The target is a RES domain-containing protein from Reinekea; the sequence shown may be only one of its domains.

Target sequence: MPPVADTHQPSWTHHRVVHSRFPPTNLFDTVDLDDQRLLAELEGETNDRLMNWSEWLPADEFHSGPGWGAVMAAFCHFRPGRFNTVHFGAYYAADSVECAISEWSYHQAIFWRDHRFTDLADATVRAYTGKVTVPLVDVRSDVSLHQDDYQASQERGELGYRAGEPGFLFTSTRHPKGECIALLKPSATTAVTQAGHYSVHWDGETFTQYARLSDYWDIPRR

Starting binder, a 65-residue minibinder: HKLTLQEVMKQVAKIQDDFLRQIQEAREEKGGKLTREDLEPLVVDFFKQTDELLEKNGHKDYFNA

Predicted complex (target, then binder):
Amino acid sequence: MPPVADTHQPSWTHHRVVHSRFPPTNLFDTVDLDDQRLLAELEGETNDRLMNWSEWLPADEFHSGPGWGAVMAAFCHFRPGRFNTVHFGAYYAADSVECAISEWSYHQAIFWRDHRFTDLADATVRAYTGKVTVPLVDVRSDVSLHQDDYQASQERGELGYRAGEPGFLFTSTRHPKGECIALLKPSATTAVTQAGHYSVHWDGETFTQYARLSDYWDIPRR
Amino acid sequence: HKLTLQEVMKQVAKIQDDFLRQIQEAREEKGGKLTREDLEPLVVDFFKQTDELLEKNGHKDYFNA
């Protein structure tokens, strides 16, 4: 009889950040809240028009409509992560935007250091929120899956992918007390909602600070 | 001949500056408020320019990784 994996469905809102091509300064400072919302909407729609959604997923996991493009992107164009390899994608998110930024910053810093990018720079990240729809494999207590060497966690991810498991609930090794998910199927999350943009500061070696890009509200005329 | 990531990012910054200039010019022309019809062509063209640059240099998924 196969062992029963421990499962848990997190109740918290999951947060994912992705690298945005929008400039980190001088755009969000000069447009009002309606324009900011419209730009974010156009960013998502324009990304969706450029994606090939059928390449990496079975037909019954294809999702379209508002809020699905950002989910599907994780399964169509991906790099290896803690629980995925070059052969399949995963949707990574965290229990707070702060944890999501820490996780993104860690991996992006490795990429920029590997390319010897030493200039001062700011990056823009785009945030999304959603909810987990099914119980996930709960691996929070499995120390072997929380190492900086991803071999064991990628092997576990591949077994889960082949077995049709929906994903993993694990702890952040990059943000203290943070919790993370790695979803192996689009159906394991709701459609996601855009949750703004953040600037993240690169000092030539690491990401050191982040800021929410400002919003403005109109004061009602009397 | 592929550019380094550093060279690519400098060219992305130039495309971003041009996008900002286009946004500012459109806002001035329209009295400070933009519609979807004003913005969509600018965003689509901006994405096309950055995608072409990134794909040519082996970084197609750079912004959506």
């Amino acid at each position: 009889m196969p062992p029963v994996a421990d499962t848990h469905q997190p109740s918290w809102t999951h947060h994912r950040v992705v690298h945005s091509r929008f400039p980190p300064t001088n755009l969000f400072d000069t447009v009002d809240l309606d324009d900011q919302r419209l730009l974010a909407e156009l960013e998502g729609e324009t990304n969706d028009r450029l994606m090939n959604w059928s390449e990496w997923l079975p037909a019954d996991e294809f999702h379209s409509g508002p809020g699905w493009g950002a989910v599907m992107a994780a399964f169509c164009h991906f790099r290896p992560g803690r629980f995925n390899t070059v052969h399949f994608g995963a949707y990574y998110a965290a229990d707070s935007v702060e944890c999501a930024i820490s996780e993104w910053s860690y991996h992006q810093a490795i990429f920029w250091r590997d390319h010897r990018f030493t200039d001062l720079a700011d990056a823009t990240v785009r945030a999304y929120t959603g909810k987990v729809t099914v119980p996930l494999v709960d691996v929070r207590s499995d120390v072997s899956l929380h190492q900086d060497d991803y071999q064991a966690s990628q092997e576990r991810g591949e077994l889960g992918y082949r077995a049709g498991e929906p994903g993993f609930l694990f702890t952040s090794t990059r943000h203290p007390k943070g919790e993370c998910i790695a979803l192996l199927k689009p159906s394991a999350t709701t459609a996601v909602t855009q949750a703004g943009h953040y600037s993240v500061h690169w000092d030539g070696e690491t990401f050191t600070q982040y800021a929410r890009l400002s919003d403005y509200w109109d004061i009602p005329r009397r | 001949h592929k550019l380094t990531l550093q060279e690519v990012m400098k060219q992305v910054a130039k495309i971003q500056d041009d996008f900002l200039r286009q946004i500012q010019e459109a806002r001035e022309e329209k009295g400070g408020k933009l519609t979807r019809e004003d913005l969509e062509p600018l965003v689509v063209d901006f994405f096309k320019q950055t995608d072409e640059l990134l794909e040519k240099n082996g970084h197609k998924d750079y912004f959506n990784a």

Everything below, structures and outcomes alike, was computed by models; nothing was measured in a laboratory.

### Round 1: T50E

On the binder's second helix, T50E replaced a small polar residue with an acidic one. It underperformed the starting design in silico, so the start remained the running best. Binder T50 had hydrogen-bonded to target R21, and E50 formed a salt bridge with that same arginine. The nominally stronger pairing did not help. Elsewhere, binder Y62 lost its hydrogen bond to target W112, but the contacts do not settle why the prediction fell.

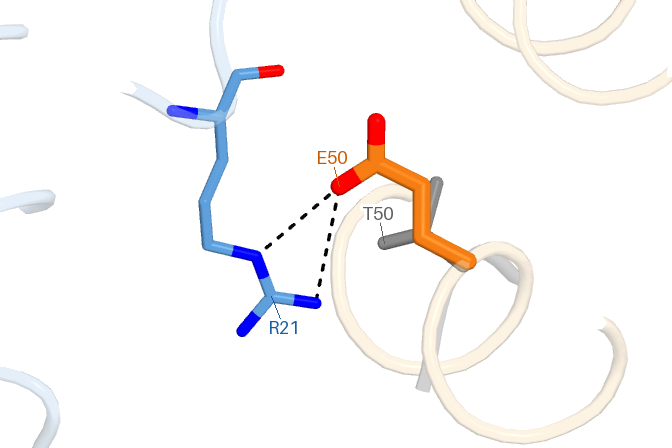
T50E beside target R21, with the old side chain in gray, the new one in orange and the target in blue. These views use one predicted model apiece and draw its polar contacts as dashes; the text counts only contacts that most of the models share.

### Round 2: Q24M and F63K

This round paired Q24M on helix 1 with F63K in the binder's C-terminal loop. The pair was computed to be unfavorable, and the start stayed in place. M24 settled against target T30, which Q24 had only grazed. F63 had packed on target H19, S20 and R21, whereas K63 kept only a marginal contact with R21. A likely reason is that lysine put a positive charge near R21 where an aromatic ring had been, though the two mutations were not tested apart.

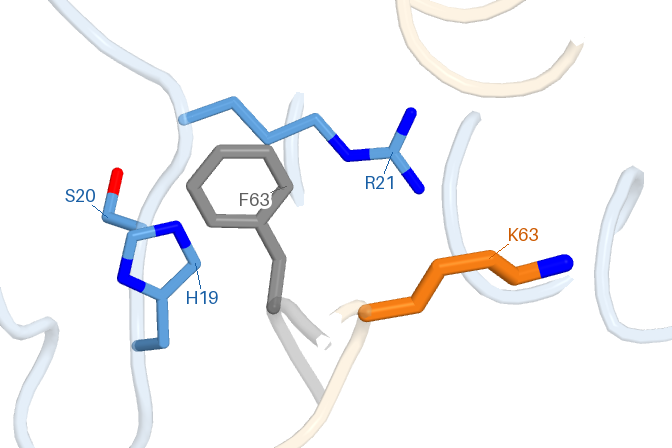
F63K near target residues H19, S20 and R21.

### Round 3: K33H and D51Y

K33H changed the loop between the binder's helices, and D51Y changed helix 2. Together they were disfavored by the calculation, and the start was kept again. K33 had made salt bridges with target D32 and D34, while H33 held no lasting contact. D51 had paired with target R21, and Y51 merely packed against it. The loss of charge pairing at both positions probably mattered, but the shares of the two mutations cannot be separated.

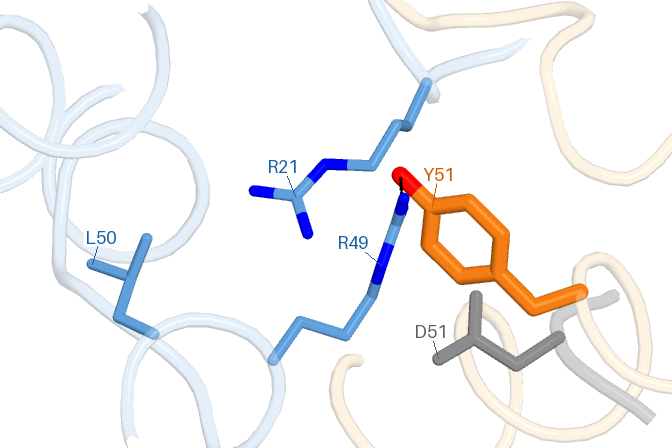
D51Y near target residues R21, R49 and L50.

### Round 4: L20V

L20V trimmed a hydrophobic side chain on helix 1. The modelled interaction got stronger, and the mutation was carried forward. L20 had packed on target P23, N26 and L27; V20 kept N26 and L27 but let go of P23. Since this was the only mutation, the predicted gain belongs to it, yet the contact list, which got shorter, does not explain it. What can be said is that a smaller hydrophobic residue was enough here.

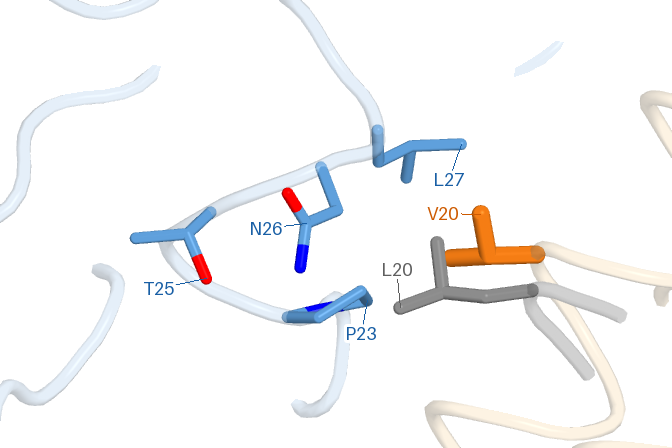
L20V near target residues P23, T25, N26 and L27.

### Round 5: F19Q and F63L

F19Q on helix 1 was combined with F63L in the C-terminal loop. The modelled interaction became much weaker, and the L20V design remained the running best. F19 had packed on target F22 and L27, and Q19 hardly met either. L63 still packed on H19 and R21 but lost S20. The polar glutamine was probably a poor partner for hydrophobic F22 and L27, although F63L may have contributed to the drop.

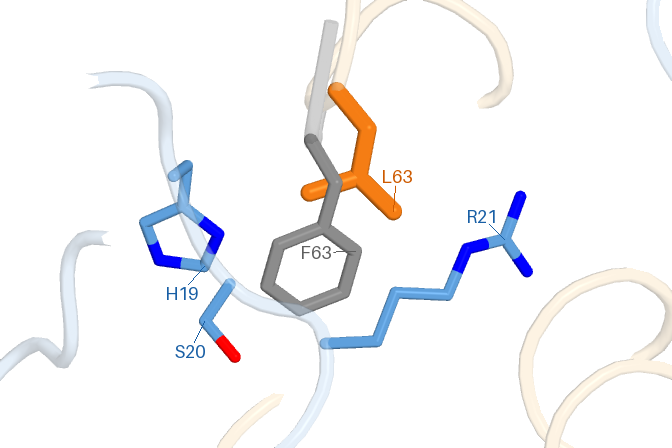
F63L near target residues H19, S20 and R21.

### Round 6: R27K and F46L

R27K on helix 1 and F46L on helix 2 were both conservative swaps. The pair outperformed the running best in silico, and both were carried forward. K27 kept the salt bridge with target D35 that R27 had made, and L46 packed on target R21 and F22 just as F46 had. Nearby, binder F19 gained packing on target P23, while F47 and T50 each lost a hydrogen bond to R21. The preserved charge and hydrophobicity explain why the swaps were tolerated better than why they helped, and neither can be credited alone.

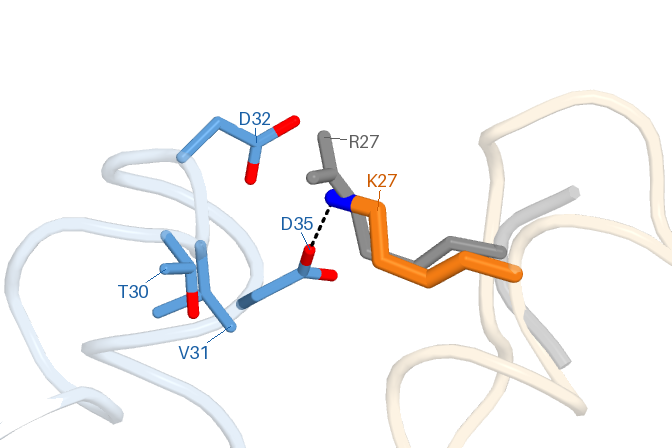
R27K near target residues T30, V31, D32 and D35.

### Round 7: Q6L and Y62E

Q6L altered helix 1, and Y62E altered the C-terminal loop. The calculation placed the pair level with the running best, which was left unchanged. L6 still packed on target F117 and D119 but gave up hydrogen bonds to T118 and D119. Y62 had packed on H19, F111 and W112; E62 kept only H19 from that set, while adding a salt bridge with R79 and hydrogen bonds to H19, Q108 and W112. The new polar contacts may have offset the lost packing.

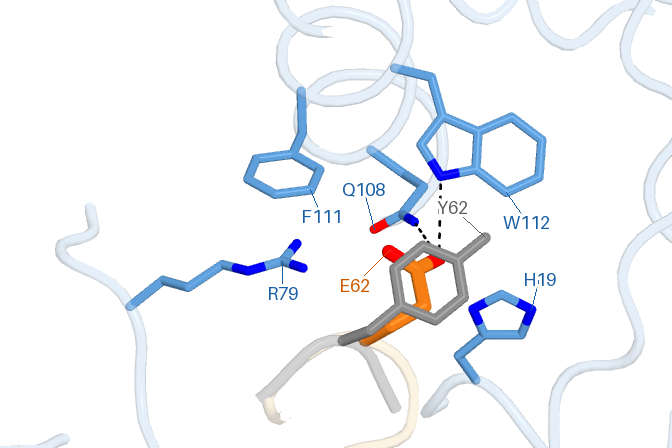
Y62E near target residues H19, R79, Q108, F111 and W112.

### Round 8: F19N and I23L

Two helix 1 mutations, F19N and I23L, were made together. They were strongly disfavored by the calculation, and the running best stood. F19 had packed on target F22, P23 and L27, all of which N19 lost. L23 gained packing on target V31, where I23 had made only slight contact. As with glutamine in round 5, a polar side chain probably suited this hydrophobic patch badly, though I23L was not tested by itself.

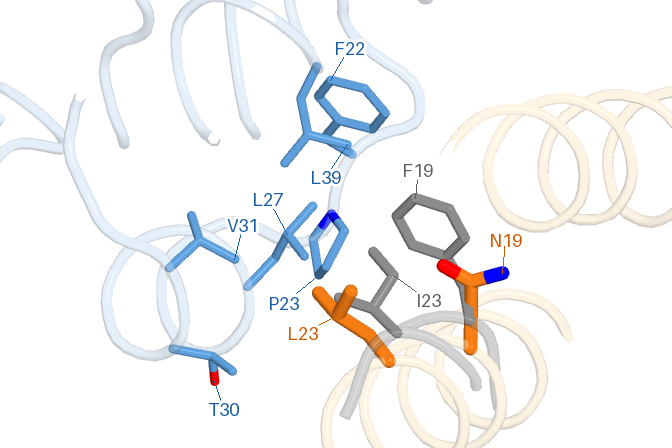
F19N and I23L near target residues F22, P23, L27, T30, V31 and L39.

### Round 9: D17Q, Q24V, E40H and Y62F

D17Q and Q24V fell on helix 1, E40H on helix 2 and Y62F in the C-terminal loop. The set was computed to be favorable, and all four mutations were carried forward. Position 17 had no target contact before or after, and V24 touched T30 as lightly as Q24 had. H40 kept its packing on target L42 but lost E40's salt bridge with R49. F62 still packed on H19, F111 and W112; it traded the hydrogen bond to W112 for backbone hydrogen bonds to H19 and Q108. Binder K27 also gained a salt bridge with D32. The clearest changes were around F62 and K27, but the gain belongs to the set.

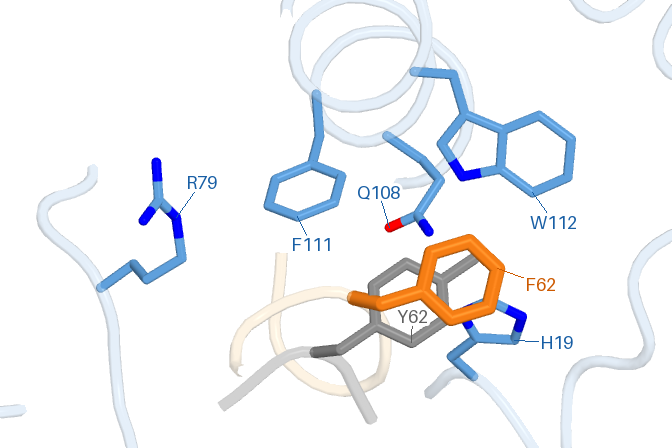
Y62F near target residues H19, R79, Q108, F111 and W112.

### Round 10: F19V and F63Y

F19V on helix 1 was tried with F63Y in the C-terminal loop. The pair underperformed the running best in silico and was dropped. Y63 packed on the same target residues as F63: H19, S20 and R21. V19, in contrast, lost the contacts with F22, P23 and L27. Valine is hydrophobic but much smaller than phenylalanine, so it was probably too short to fill this site.

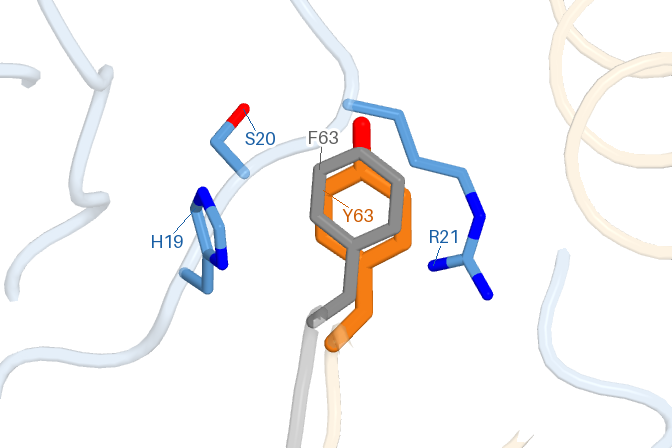
F63Y near target residues H19, S20 and R21.

### Round 11: V24L, L39F, D61L and F62Y

V24L lay on helix 1, L39F on helix 2, and D61L and F62Y in the C-terminal loop. The modelled interaction got far weaker, and the running best was retained. L24 and F39 both extended their packing, to T30 and D35 respectively. L61 lost D61's salt bridge with target R79. Y62 regained the hydrogen bond to W112 but lost the backbone bonds to H19 and Q108. The missing charge pair at R79 is one plausible cost among four entangled mutations.

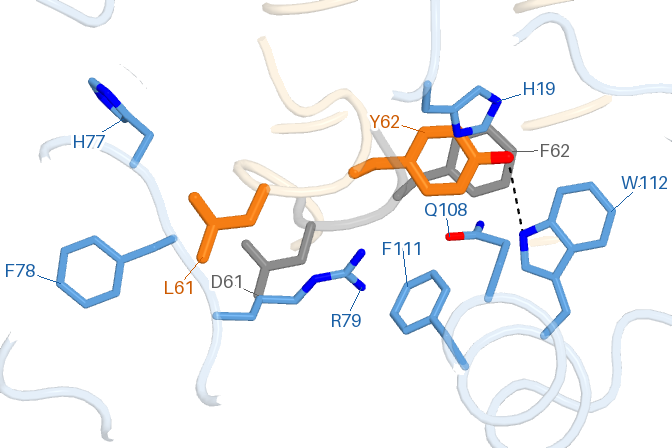
F62Y and D61L near target residues H19, H77, F78, R79, Q108, F111 and W112.

### Round 12: F19M, K27E, R36Y and L39A

F19M and K27E changed helix 1, while R36Y and L39A changed helix 2. This set was heavily disfavored by the calculation, and none of it was kept. M19 left F22, P23 and L27 to pack on target L39. E27 replaced salt bridges to D32 and D35 with a like charge near D35. Y36 lost the salt bridges R36 had made with E41 and E45, and A39 kept only L38 of its two leucine contacts. Removing positive charge from an acidic surface is the likeliest common cause.

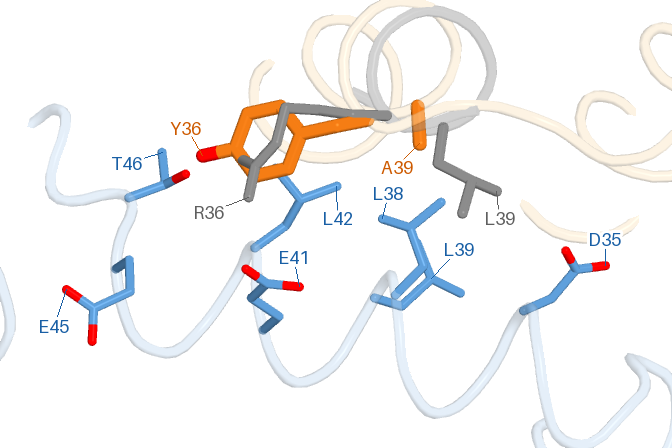
R36Y and L39A near target residues D35, L38, L39, E41, L42, E45 and T46.

### Round 13: V20L, K27E, L34P and H59Y

This set joined V20L and K27E on helix 1 with L34P in the interhelix loop and H59Y in the C-terminal loop. It fell far below the running best in the predictions and was set aside. L20 packed on L27 but not N26. E27 again sat near D35 with the same charge, despite a hydrogen bond to the backbone of D32. P34 packed on D35, and Y59 kept its packing on H115 without the hydrogen bond. The repeated charge clash at 27 probably hurt, but the set does not isolate it.

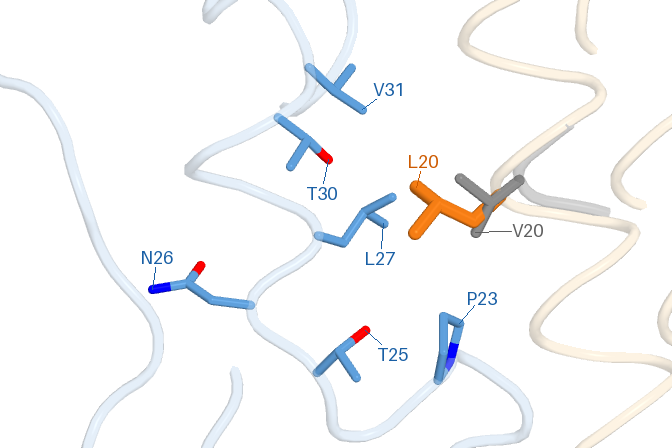
V20L near target residues P23, T25, N26, L27, T30 and V31.

### Round 14: F62M

F62M, in the C-terminal loop, was tested alone. It was computed to be unfavorable, so F62 stayed. M62 kept the backbone hydrogen bond to target H19 but lost the one to Q108, along with packing on H19, F111 and W112. Because methionine is hydrophobic too, the missing aromatic ring is the probable reason. Binder K27 and H59 also lost contacts with D32 and H115.

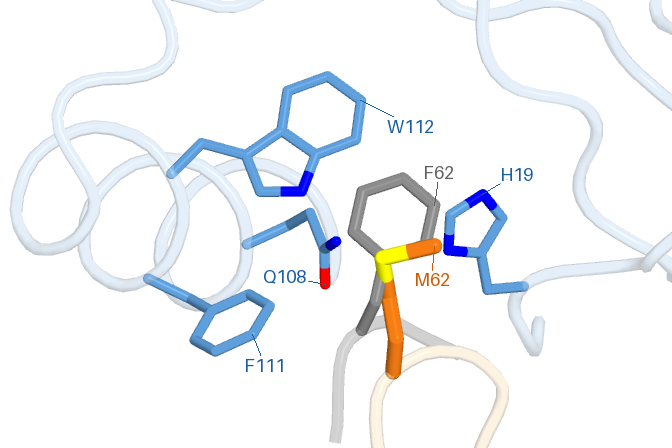
F62M near target residues H19, Q108, F111 and W112.

### Round 15: L39I and F47E

Both mutations, L39I and F47E, were on helix 2. The modelled interaction weakened greatly, and the running best was unchanged. I39 kept packing on target L38 and L39 and added L42. F47 had packed on R21, E43, T46 and N47; E47 held only R21 from that group, with hydrogen bonds to T46 and the backbone of G44. Placing a negative charge near target E43 probably cost more than those bonds returned, though L39I was changed too.

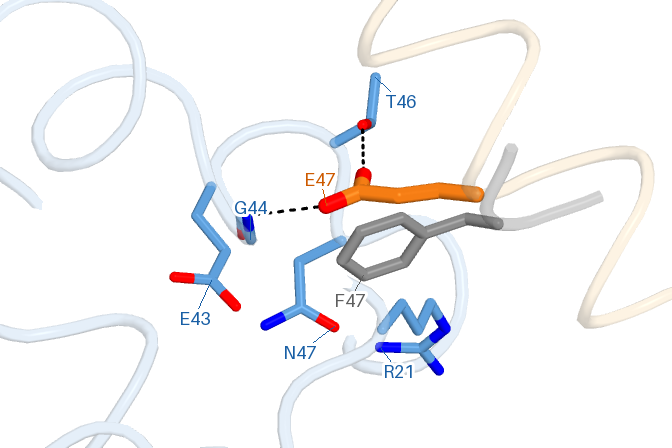
F47E near target residues R21, E43, G44, T46 and N47.

### The overall best

The design from round 9 was the overall best, predicted to be far better than the start. It carries D17Q, L20V, Q24V, R27K, E40H, F46L and Y62F.

Final binder: HKLTLQEVMKQVAKIQQDFVRQIVEAKEEKGGKLTREDLHPLVVDLFKQTDELLEKNGHKDFFNA

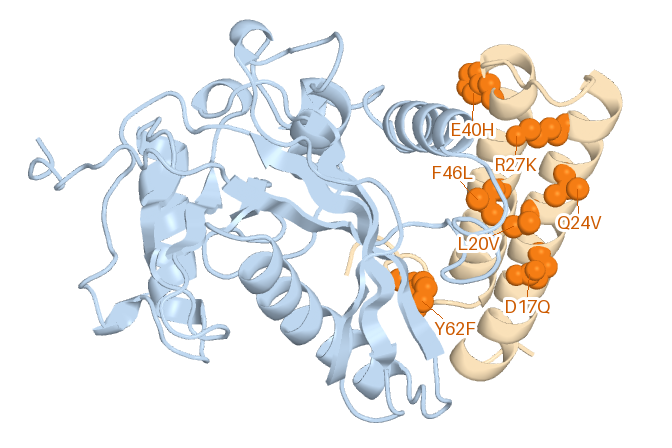
The whole final complex, with the target pale blue, the binder pale orange and the changed side chains as orange spheres.

### What this target wants from a binder

The predictions favor a large aromatic residue at binder position 19, against target F22, P23 and L27. Glutamine, asparagine, valine and methionine all fared worse there, though always alongside other mutations. Position 62 favors an aromatic against H19, F111 and W112: methionine alone was worse, while glutamate, paired with Q6L, only broke even. Phenylalanine also looks well placed at 47 and 63, with the same caution about paired mutations. Valine suits position 20, where L20V helped by itself.

Charge should complement the target. Lysine at 27 faces D32 and D35, and arginine at 36 faces E41 and E45; glutamate at 27 appeared only in sets that did far worse. Aspartates at 51 and 61 pair with R21 and R79, and losing either coincided with a worse prediction. More charge is not automatically better, since T50E added a salt bridge to R21 and still lost ground. Best avoided, then, are polar or undersized side chains at 19, acidic ones near D32 and D35, and trades of aromatic packing for a few polar contacts.